Mutations in a minibinder directed at the transcriptional regulator TtuA

A leucine in a surface loop, surrounded by side chains from the strands and helices of the starting binder, is the most distinctive residue of this site. It belongs to the target, the HTH-type transcriptional regulator TtuA from Hyphomicrobiales. The binder has 85 residues. All structures and effects on binding described here are computed, and none is measured.

Target sequence: MRLDQLSGIVAFLKVAETKNFTRAAAELGVTPPSLSEAVKGLEERLGIRLLNRTTRSVGLTEAGAAYLARVRPAAEEIQAAGIALAEAKDRPAGTLRLSLPWIAGPLLIEPLMGKFLAAYPDIRLDLVFDDTFVDIAAVGFDAGVRIGELLDADMIALRATGALKNAVLASPAYLAEHGTPLCPADLVDHRCIAYRFSSTRTVSQWDLVEDGREYGFTPDPHFSANTMPLVVEAAAQGVGLAYTTERLASRHLHDRSLVKVLETFCPTLDPLYVYYPSRRLVPPKLRAFLNFIRAEPN

Starting binder sequence: MEVRVEKMEEPGLYRITIRDPETGEEITVYLYYGGSIVLFYKDEDGNLFLNYDPDDPLYRAFMEFLAYPRNRRRIRRGIREAREE

Modelled complex:
């Protein structure tokens, strides 16, 4: 690999990110003509045009988009490899930044966080709860947590739980007053508590199965919240029906403050997985966390 | 929701259309799928742009769609089928 090949790749990546030669040049500390020459040199060596350079915009060709998609993760892994080697001789320390769905708080983090931080006093946990998908490498997360298999095949997935099961939940008092729904069609006559995605404010659908078919039911809520634990507590107080994993409501099911309804219409879900890039050296802070998950069955 | 996956001319690029059959509302995203995934939007001139803006409604909608494992399975299946054609 030639030195000017690497500079052309860096230039190309910055231009694609900023969509602007002048801004990219400023961020890299070079002149716009120098940056343009670096990208042109790369294109000439590849024999492929990567950018469209019209008078008003800088966009990618299809070939440029495909090239970007392959070289950006590679560039990130080159950078990460150097960081991981520098950290390899040190005890686990530093900020461990995780992207997680709300249900991972009670299901994964709460059972281990006390023991983990006692064992690794130099680690700082930075937990970002967001039920939407996120590109963990691009945003600077060390790992992500999600239910089920990822779309991205280049991630290693460590199982963190057994299979999950969704449930529709209600308090006995609510059912005594409003009746028990016997099928999904009955839900229109019930008070359905909604979880809302924080970023979009969209009401989350209830995944149901009827006659072998999966579908999403959208509640019309009188009560909604952007945290799943509060949705469960509202149901326990008789506000209405809630829908979440059984594991989030384990305490309420044990003490009978909540019961399950519509059981045959609720699917079994894949486990929670912790995922991280497959081509990186695992920093000691992340390895420590992964080992805790392996040692503490959930 | 209805999911349609189409190959673009460049190998590894796909156009994914997600349509709500009740409202007729539709989003279209452009995706590279070759191990890792990368998301793009496309302008009127056919130029592709890397999409990282967490405040962009299209980006948010697609990331929310991906939150559901069943939808990730649908996209994987659609890509597999498009490759076999």
């Amino acid at each position: 690999m030639r030195l000017d090949q690497l500079s052309g790749i860096v230039a190309f990546l910055k231009v694609a990110e900023t969509k602007n030669f002048t801004r990219a040049a400023a961020e890299l500390g070079v002149t716009p003509p120098s940056l343009s020459e670096a990208v042109k040199g790369l294109e000439e060596r590849l024999g492929i045009r990567l950018l469209n350079r019209t008078t008003r915009s800088v966009g990618l060709t299809e070939a440029g988009a495909a090239y970007l998609a392959r070289v950006r993760p590679a560039a990130e892994e080159i950078q990460a490899a150097g960081i991981a080697l520098a950290e390899a001789k040190d005890r686990p320390a530093g900020t461990l930044r995780l992207s997680l769905p709300w249900i991972a708080g009670p299901l994964l983090i709460e059972p281990l966080m006390g023991k983990f931080l006692a064992a690794y006093p130099d680690i700082r946990l930075d937990l970002v709860f967001d039920d939407t998908f996120v590109d963990i490498a691009a945003v600077g997360f060390d790992a992500g947590v999600r239910i089920g298999e990822l779309l991205d095949a280049d991630m290693i997935a460590l199982r963190a739980t057994g299979a999950l099961k969704n449930a529709v939940l209600a308090s006995p008092a609510y059912l005594a007053e409003h009746g028990t729904p016997l099928c999904p069609a009955d839900l229109v006559d019930h008070r359905c508590i909604a979880y809302r995605f924080s970023s979009t404010r969209t009401v989350s659908q209830w995944d149901l199965v009827e006659d072998g078919r999966e579908y999403g039911f959208t509640p019309d809520p009188h009560f909604s919240a952007n945290t799943m634990p509060l949705v469960v507590e509202a149901a326990a107080q008789g506000v209405g029906l809630a829908y979440t994993t059984e594991r989030l409501a384990s305490r309420h099911l044990h003490d009978r403050s909540l019961v399950k309804v519509l059981e045959t219409f609720c699917p079994t879900l894949d486990p929670l997985y912790v995922y991280y890039p497959s081509r990186r050296l695992v920093p000691p802070k992340l390895r420590a966390f992964l080992n805790f998950i392996r040692a503490e069955p959930n | 929701m209805e999911v349609r996956v189409e190959k673009m001319e460049e190998p590894g690029l796909y156009r994914i259309t997600i349509r709500d059959p009740e409202t007729g509302e539709e989003i279209t995203v452009y995706l590279y799928y070759g191990g890792s995934i990368v998301l793009f939007y496309k302008d009127e001139d056919g130029n592709l742009f890397l999409n990282y803006d967490p405040d962009d409604p299209l980006y948010r909608a697609f990331m929310e769609f991906l939150a559901y494992p069943r939808n990730r399975r649908r996209i994987r299946r659609g890509i597999r089928e498009a490759r076999e054609e």

Each trial is compared with the working design, the best binder predicted up to that point.

Trial 1. With S36Q+I75M, the binder is predicted to end up binding worse. Its loop residue Ser36 makes a backbone hydrogen bond to target Asp154, whereas Gln36 lies against target Pro73 instead. Met75, in the second helix, meets target Leu151 as isoleucine does. The lost bond may matter, but the mutations are not tested separately, and neither is kept.

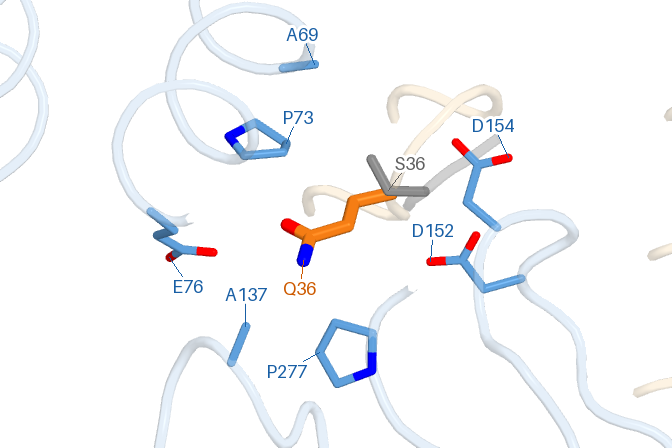
S36Q is shown near target Ala69, Pro73 and Asp154, with the old side chain gray, the new one orange and target residues blue. Dashes in these pictures mark polar contacts in a single prediction; the text follows the consensus of the predictions, so the two can differ.

Trial 2. For R83E, predicted binding improves relative to the working design. Neither arginine nor glutamate at this second-helix position makes a lasting contact with the target, and binder Tyr33 loses its hydrogen bond to the backbone of target Leu151. The contacts do not explain the gain. R83E is carried forward.

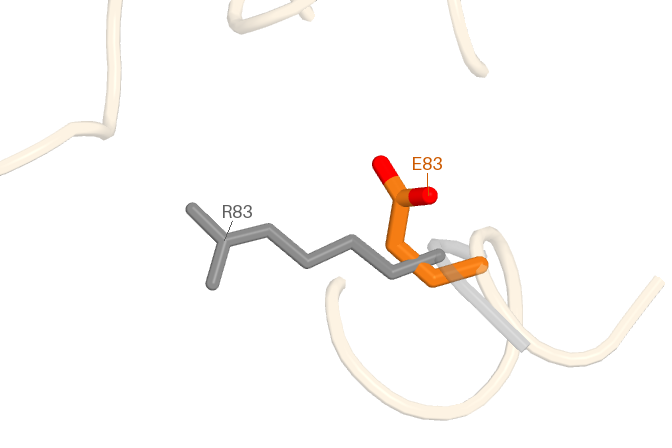
R83E is shown, with no target residue near enough to be drawn.

Trial 3. The Y33F+G35V variant is expected to associate with the target less readily than the working design. Phe33, in the third strand, preserves the tyrosine's contact with target Leu151. In the adjoining loop, Gly35 forms backbone hydrogen bonds with target Ala153 and Asp154, which Val35 exchanges for packing against Asp154 and Arg279. Binder Ser36 also loses its backbone bond to Asp154. A branched residue may fit this loop poorly, although its effect is not isolated. Both mutations are dropped.

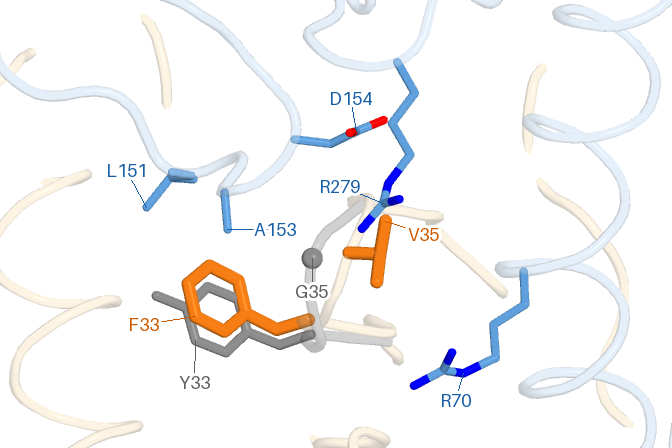
Y33F+G35V is shown with target Leu151, Ala153, Asp154 and Arg279.

Trial 4. Consider S36Y, which is predicted to hurt binding. Serine hydrogen-bonds to target Asp154 through its backbone and side chain, while tyrosine only rests against target Pro73 and Asp154. Binder Ile37 also loses contact with target Asp152. Added bulk seems a poor substitute for a small polar group here, and Ser36 stays.

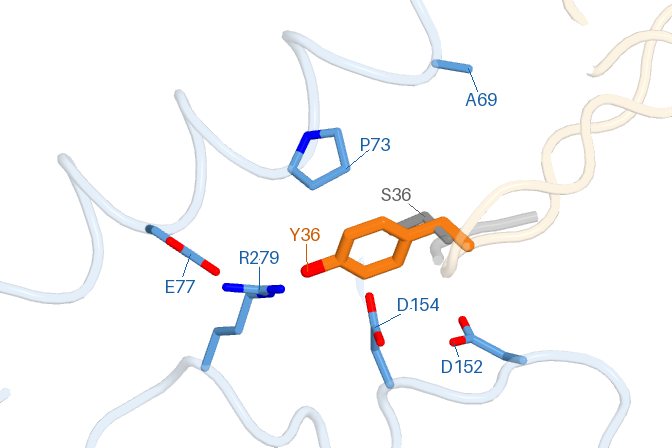
S36Y is shown with target Ala69, Pro73, Asp152 and Asp154.

Trial 5. The binder bearing G35P is predicted to underperform the working design. Proline only grazes target Asp154 and Met155, and the backbone bonds from binder positions 35 and 36 disappear. Binder Tyr33 shifts from target Leu151 toward Leu150 and Asp152. The rigid ring plausibly restricts a loop shape that glycine allows, and the mutation is discarded.

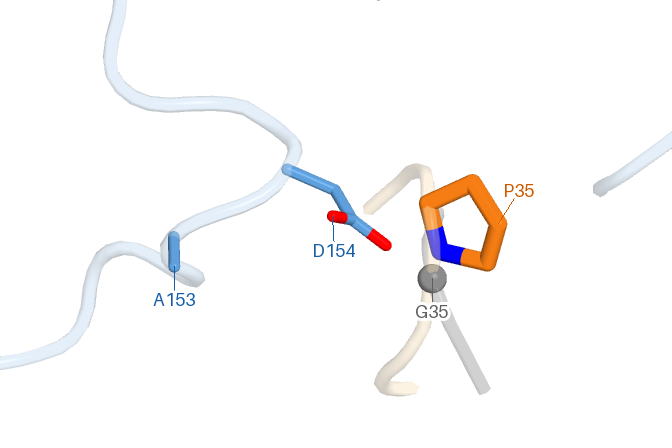
G35P is shown beside target Ala153 and Asp154.

Trial 6. E10T+R60E registers as a worse binder in the prediction. In its loop, Glu10 lies along target Glu62, Ala63 and Ala66. The shorter Thr10 keeps the backbone bond to Glu62 and adds a side-chain bond, but no longer reaches the alanines, and binder Glu9 loses its own bond to Glu62. In the first helix, Arg60 rests on target Ser199, which Glu60 hardly reaches. Either mutation could be responsible, and neither is retained.

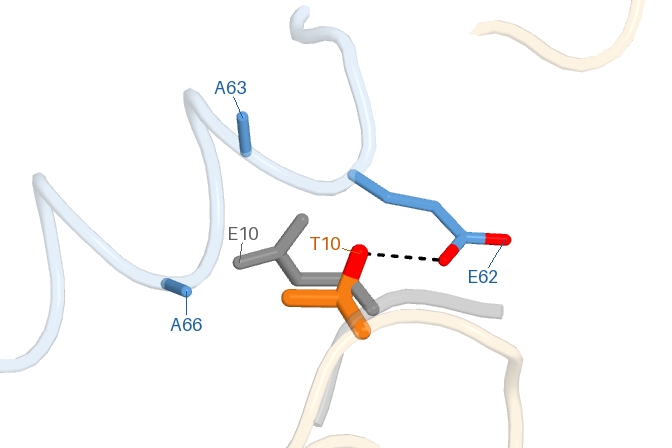
E10T is shown with target Glu62, Ala63 and Ala66.

Trial 7. As for G35P+A67S, the binder ends up with weaker predicted binding. Ser67, in the first helix, keeps the alanine's contact with target Phe197, reaches Thr132 and hydrogen-bonds to the Phe133 backbone. However, the backbone bonds of binder positions 35 and 36 are again lost, and binder Tyr33 and Ile37 leave target Leu151. The resemblance to trial 5 points to proline and leaves the value of serine unresolved. The working design is unchanged.

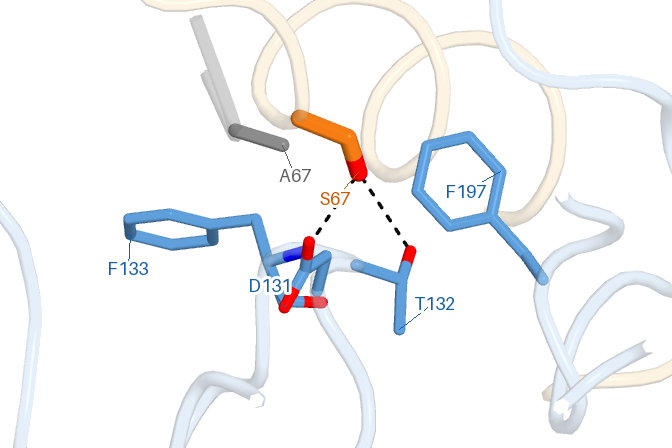
A67S is shown with target Asp131, Thr132, Phe133 and Phe197.

Trial 8. For Y59K+R60L, computed binding deteriorates sharply. In the first helix, Tyr59 brushes target Asp135, whereas Lys59 has no stable contact, and Leu60 reduces the arginine's packing on target Ser199 to a marginal touch. Farther away, binder Met8 leaves target Glu62, and binder Glu9 and Glu10 lose their backbone bonds to it. So large a penalty may reflect a shift in how the binder sits, beyond the modest local changes. The pair is dropped.

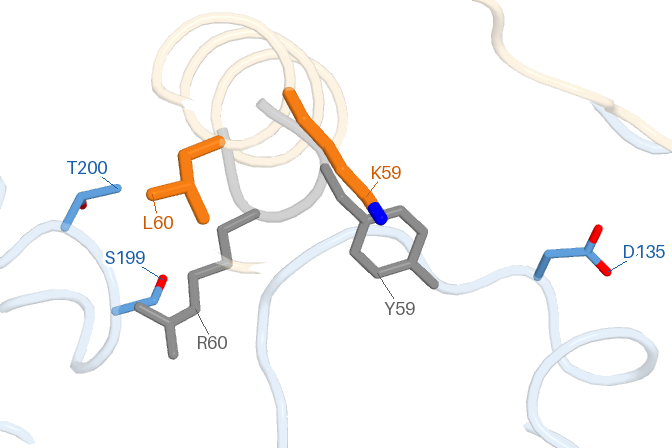
Y59K+R60L is shown with target Asp135, Ser199 and Thr200.

Trial 9. The I37T+Y52E variant is expected to associate more readily than the working design. In the fourth strand, Ile37 touches target Leu151 and Asp152, and the similarly branched Thr37 retains Leu151. Loop residue Tyr52 bonds to the backbone of target Glu17, whereas Glu52 forms a salt bridge with target Arg72 and touches Ala138, although it approaches the like-charged Asp135. Binder Ser36 gains a bond to the backbone of target Ala69. The salt bridge is a plausible contributor, but neither mutation is isolated. Both are carried forward.

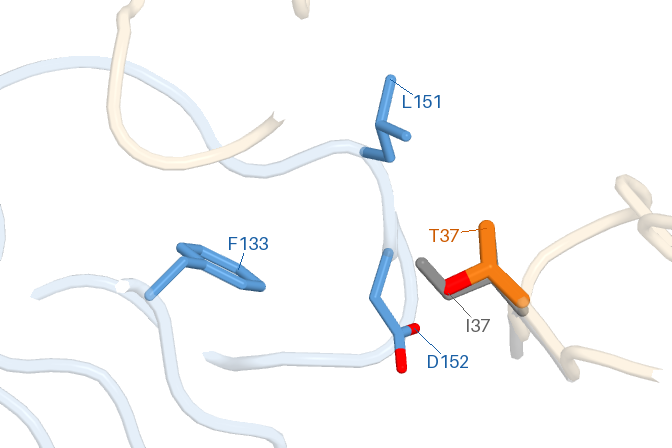
I37T is shown with target Phe133, Leu151 and Asp152.

Trial 10. Consider G35P in this new background, where it is predicted to impair binding. This time proline preserves the glycine's backbone bonds with target Ala153 and Asp154 and also touches target Arg70, so loss of those bonds cannot be the general explanation. The backbone bond from binder Ser36 to Asp154 does disappear, as with each earlier replacement of Gly35, which suggests an altered loop shape. Glycine stays.

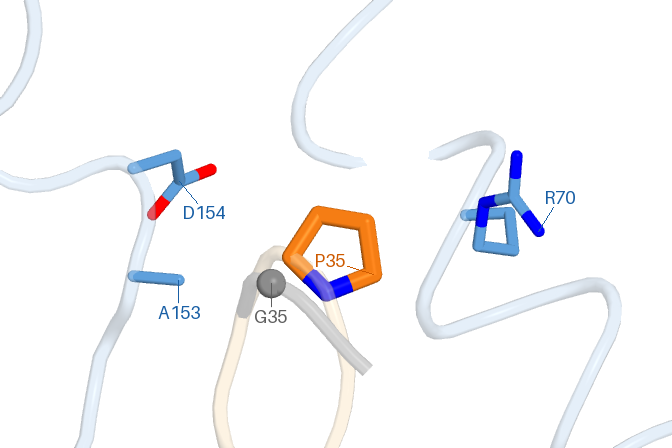
G35P is shown with target Arg70, Ala153 and Asp154.

Trial 11. The binder bearing E9Y+N51L is predicted to outperform the working design. Both positions lie in loops. Tyr9 keeps the glutamate's backbone bond to target Glu62, and neither Asn51 nor Leu51 steadily engages the target. Binder Tyr68 gains a hydrogen bond to target Ser204, while binder Leu13 leaves target Ala65 and binder Gly35 loses its backbone bonds. Removing a negative charge near Glu62 may help, but the contacts give no clear explanation. Both mutations join the working design.

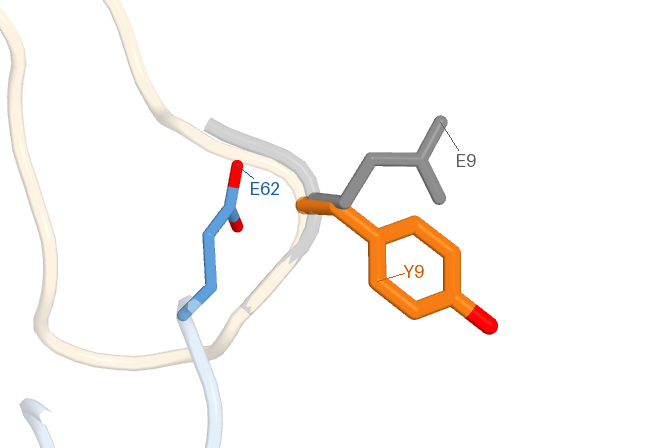
E9Y is shown beside target Glu62.

Trial 12. Y41W+R72S is computed to give a worse binder. Binder Arg72 reaches from the second helix to hydrogen-bond with the backbone of target Ile147 and Glu149, whereas the short serine only skims that region. In the fourth strand, Tyr41 lies against target Lys19, and tryptophan finds no lasting partner. Each mutation removes an interaction, so the cost cannot be apportioned. Neither is kept.

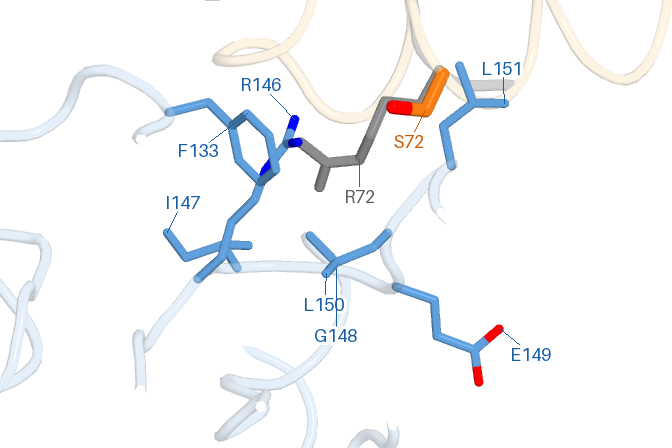
R72S is shown with target Arg146, Ile147, Glu149 and Leu151.

Trial 13. With Y59E+L66A, the binder is predicted to end up binding worse. Leu66, in the first helix, spans target Phe133 and Leu151, while alanine reaches only Phe133. Glu59 gives up the tyrosine's faint contact with target Val134 and Asp135, and binder Glu64 stops packing against target Thr200. The Gly35 backbone bonds return and binder Thr37 bonds to the Leu151 backbone, apparently without compensating. Reduced hydrophobic packing is a reasonable inference, and the pair is discarded.

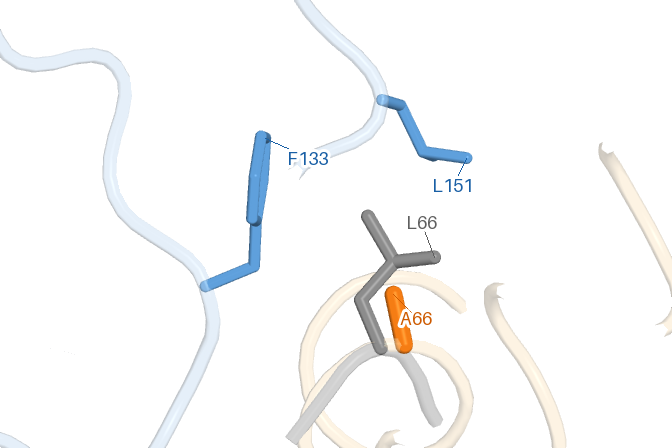
L66A is shown with target Phe133 and Leu151.

Trial 14. For F40L+L48K, modelled binding deteriorates greatly. Phe40, in the fourth strand, covers target Leu60 and Ala65, contacts that the smaller leucine does not sustain. In the fifth strand, Lys48 preserves backbone pairing with target Leu60, but lies against Ala65 where Leu48 meets Leu60 and Glu62. Binder Ser36 and Val38 also lose hold of target Ala69. Removing a ring and adding a charge probably disrupts this largely nonpolar patch. Both mutations are dropped.

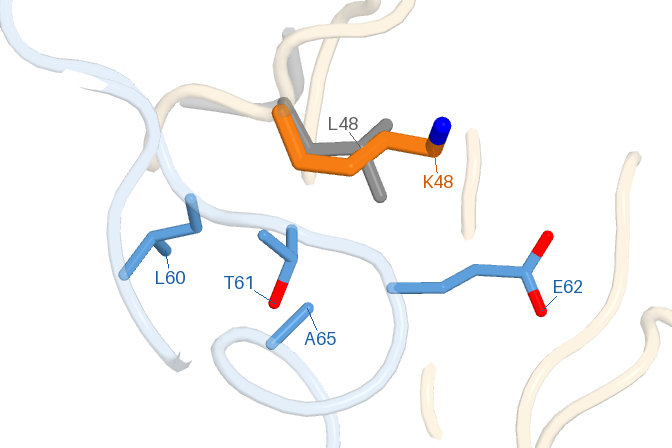
L48K is shown with target Leu60, Thr61, Glu62 and Ala65.

Trial 15. The E44N+L50M variant is expected to associate less readily than the working design. Loop position 44 has no stable target contact before or after. Met50, in the fifth strand, keeps the leucine's contact with target Leu68 and extends to Ala16 and Glu17, but the backbone bond to target Lys19 is lost, as is the packing of binder Tyr41 on that lysine. The longer side chain may displace the strand, although it is not tested alone. Neither mutation is retained.

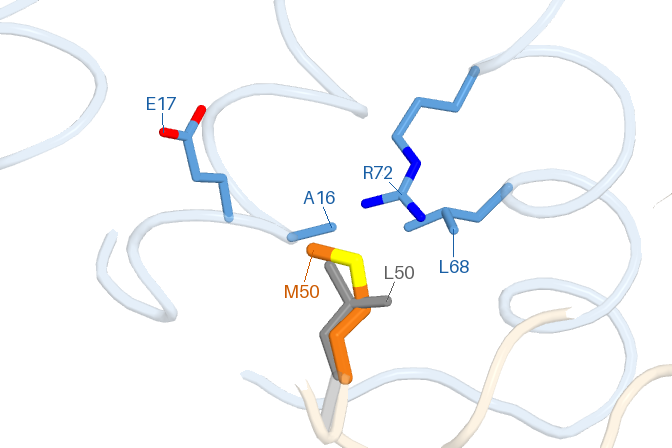
L50M is shown with target Ala16, Glu17, Leu68 and Arg72.

The best design overall is the working design from trial 11, which carries E9Y+I37T+N51L+Y52E+R83E. It is predicted to bind far better than the starting binder, and its interface is modelled with confidence.

Final binder sequence: MEVRVEKMYEPGLYRITIRDPETGEEITVYLYYGGSTVLFYKDEDGNLFLLEDPDDPLYRAFMEFLAYPRNRRRIRRGIREAEEE

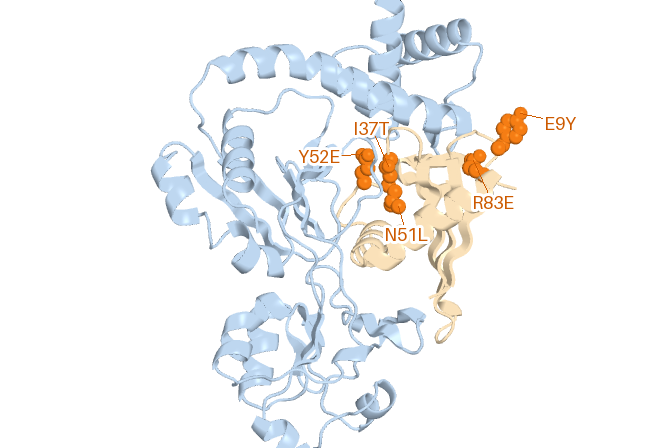
The final complex is shown with the target pale blue, the binder pale orange and the side chains that differ from the start as orange spheres.

The predictions favor a binder that covers the target's nonpolar patches with substantial hydrophobic side chains. On the strands, binder Phe40, Leu48 and Leu50 meet target Leu60, Ala65 and Leu68, supported by backbone bonds to target Leu60 and Lys19. Binder Tyr33, Leu66 and Ile75 surround target Leu151, binder Met63 and Leu66 cover target Phe133, and binder Ala67 and Tyr68 lie on target Phe197.

Around these patches, the favored design keeps backbone bonds from positions 9 and 10 to target Glu62, a long hydrogen-bond donor at position 72 for the backbone of target Ile147 and Glu149, and an acidic residue at position 52 facing target Arg72. It retains flexible Gly35 and small, polar Ser36, even though their original bonds to target Asp154 are absent from the final model. Glu83 is favored for reasons the contacts do not reveal.

The predictions argue against proline at position 35 and bulk at position 36, and against pairs that shorten binder Leu66 or Arg72. The largest predicted penalties accompany F40L+L48K and Y59K+R60L. Since most mutations are tested in pairs, preferences at individual positions other than 35, 36 and 83 remain inferences.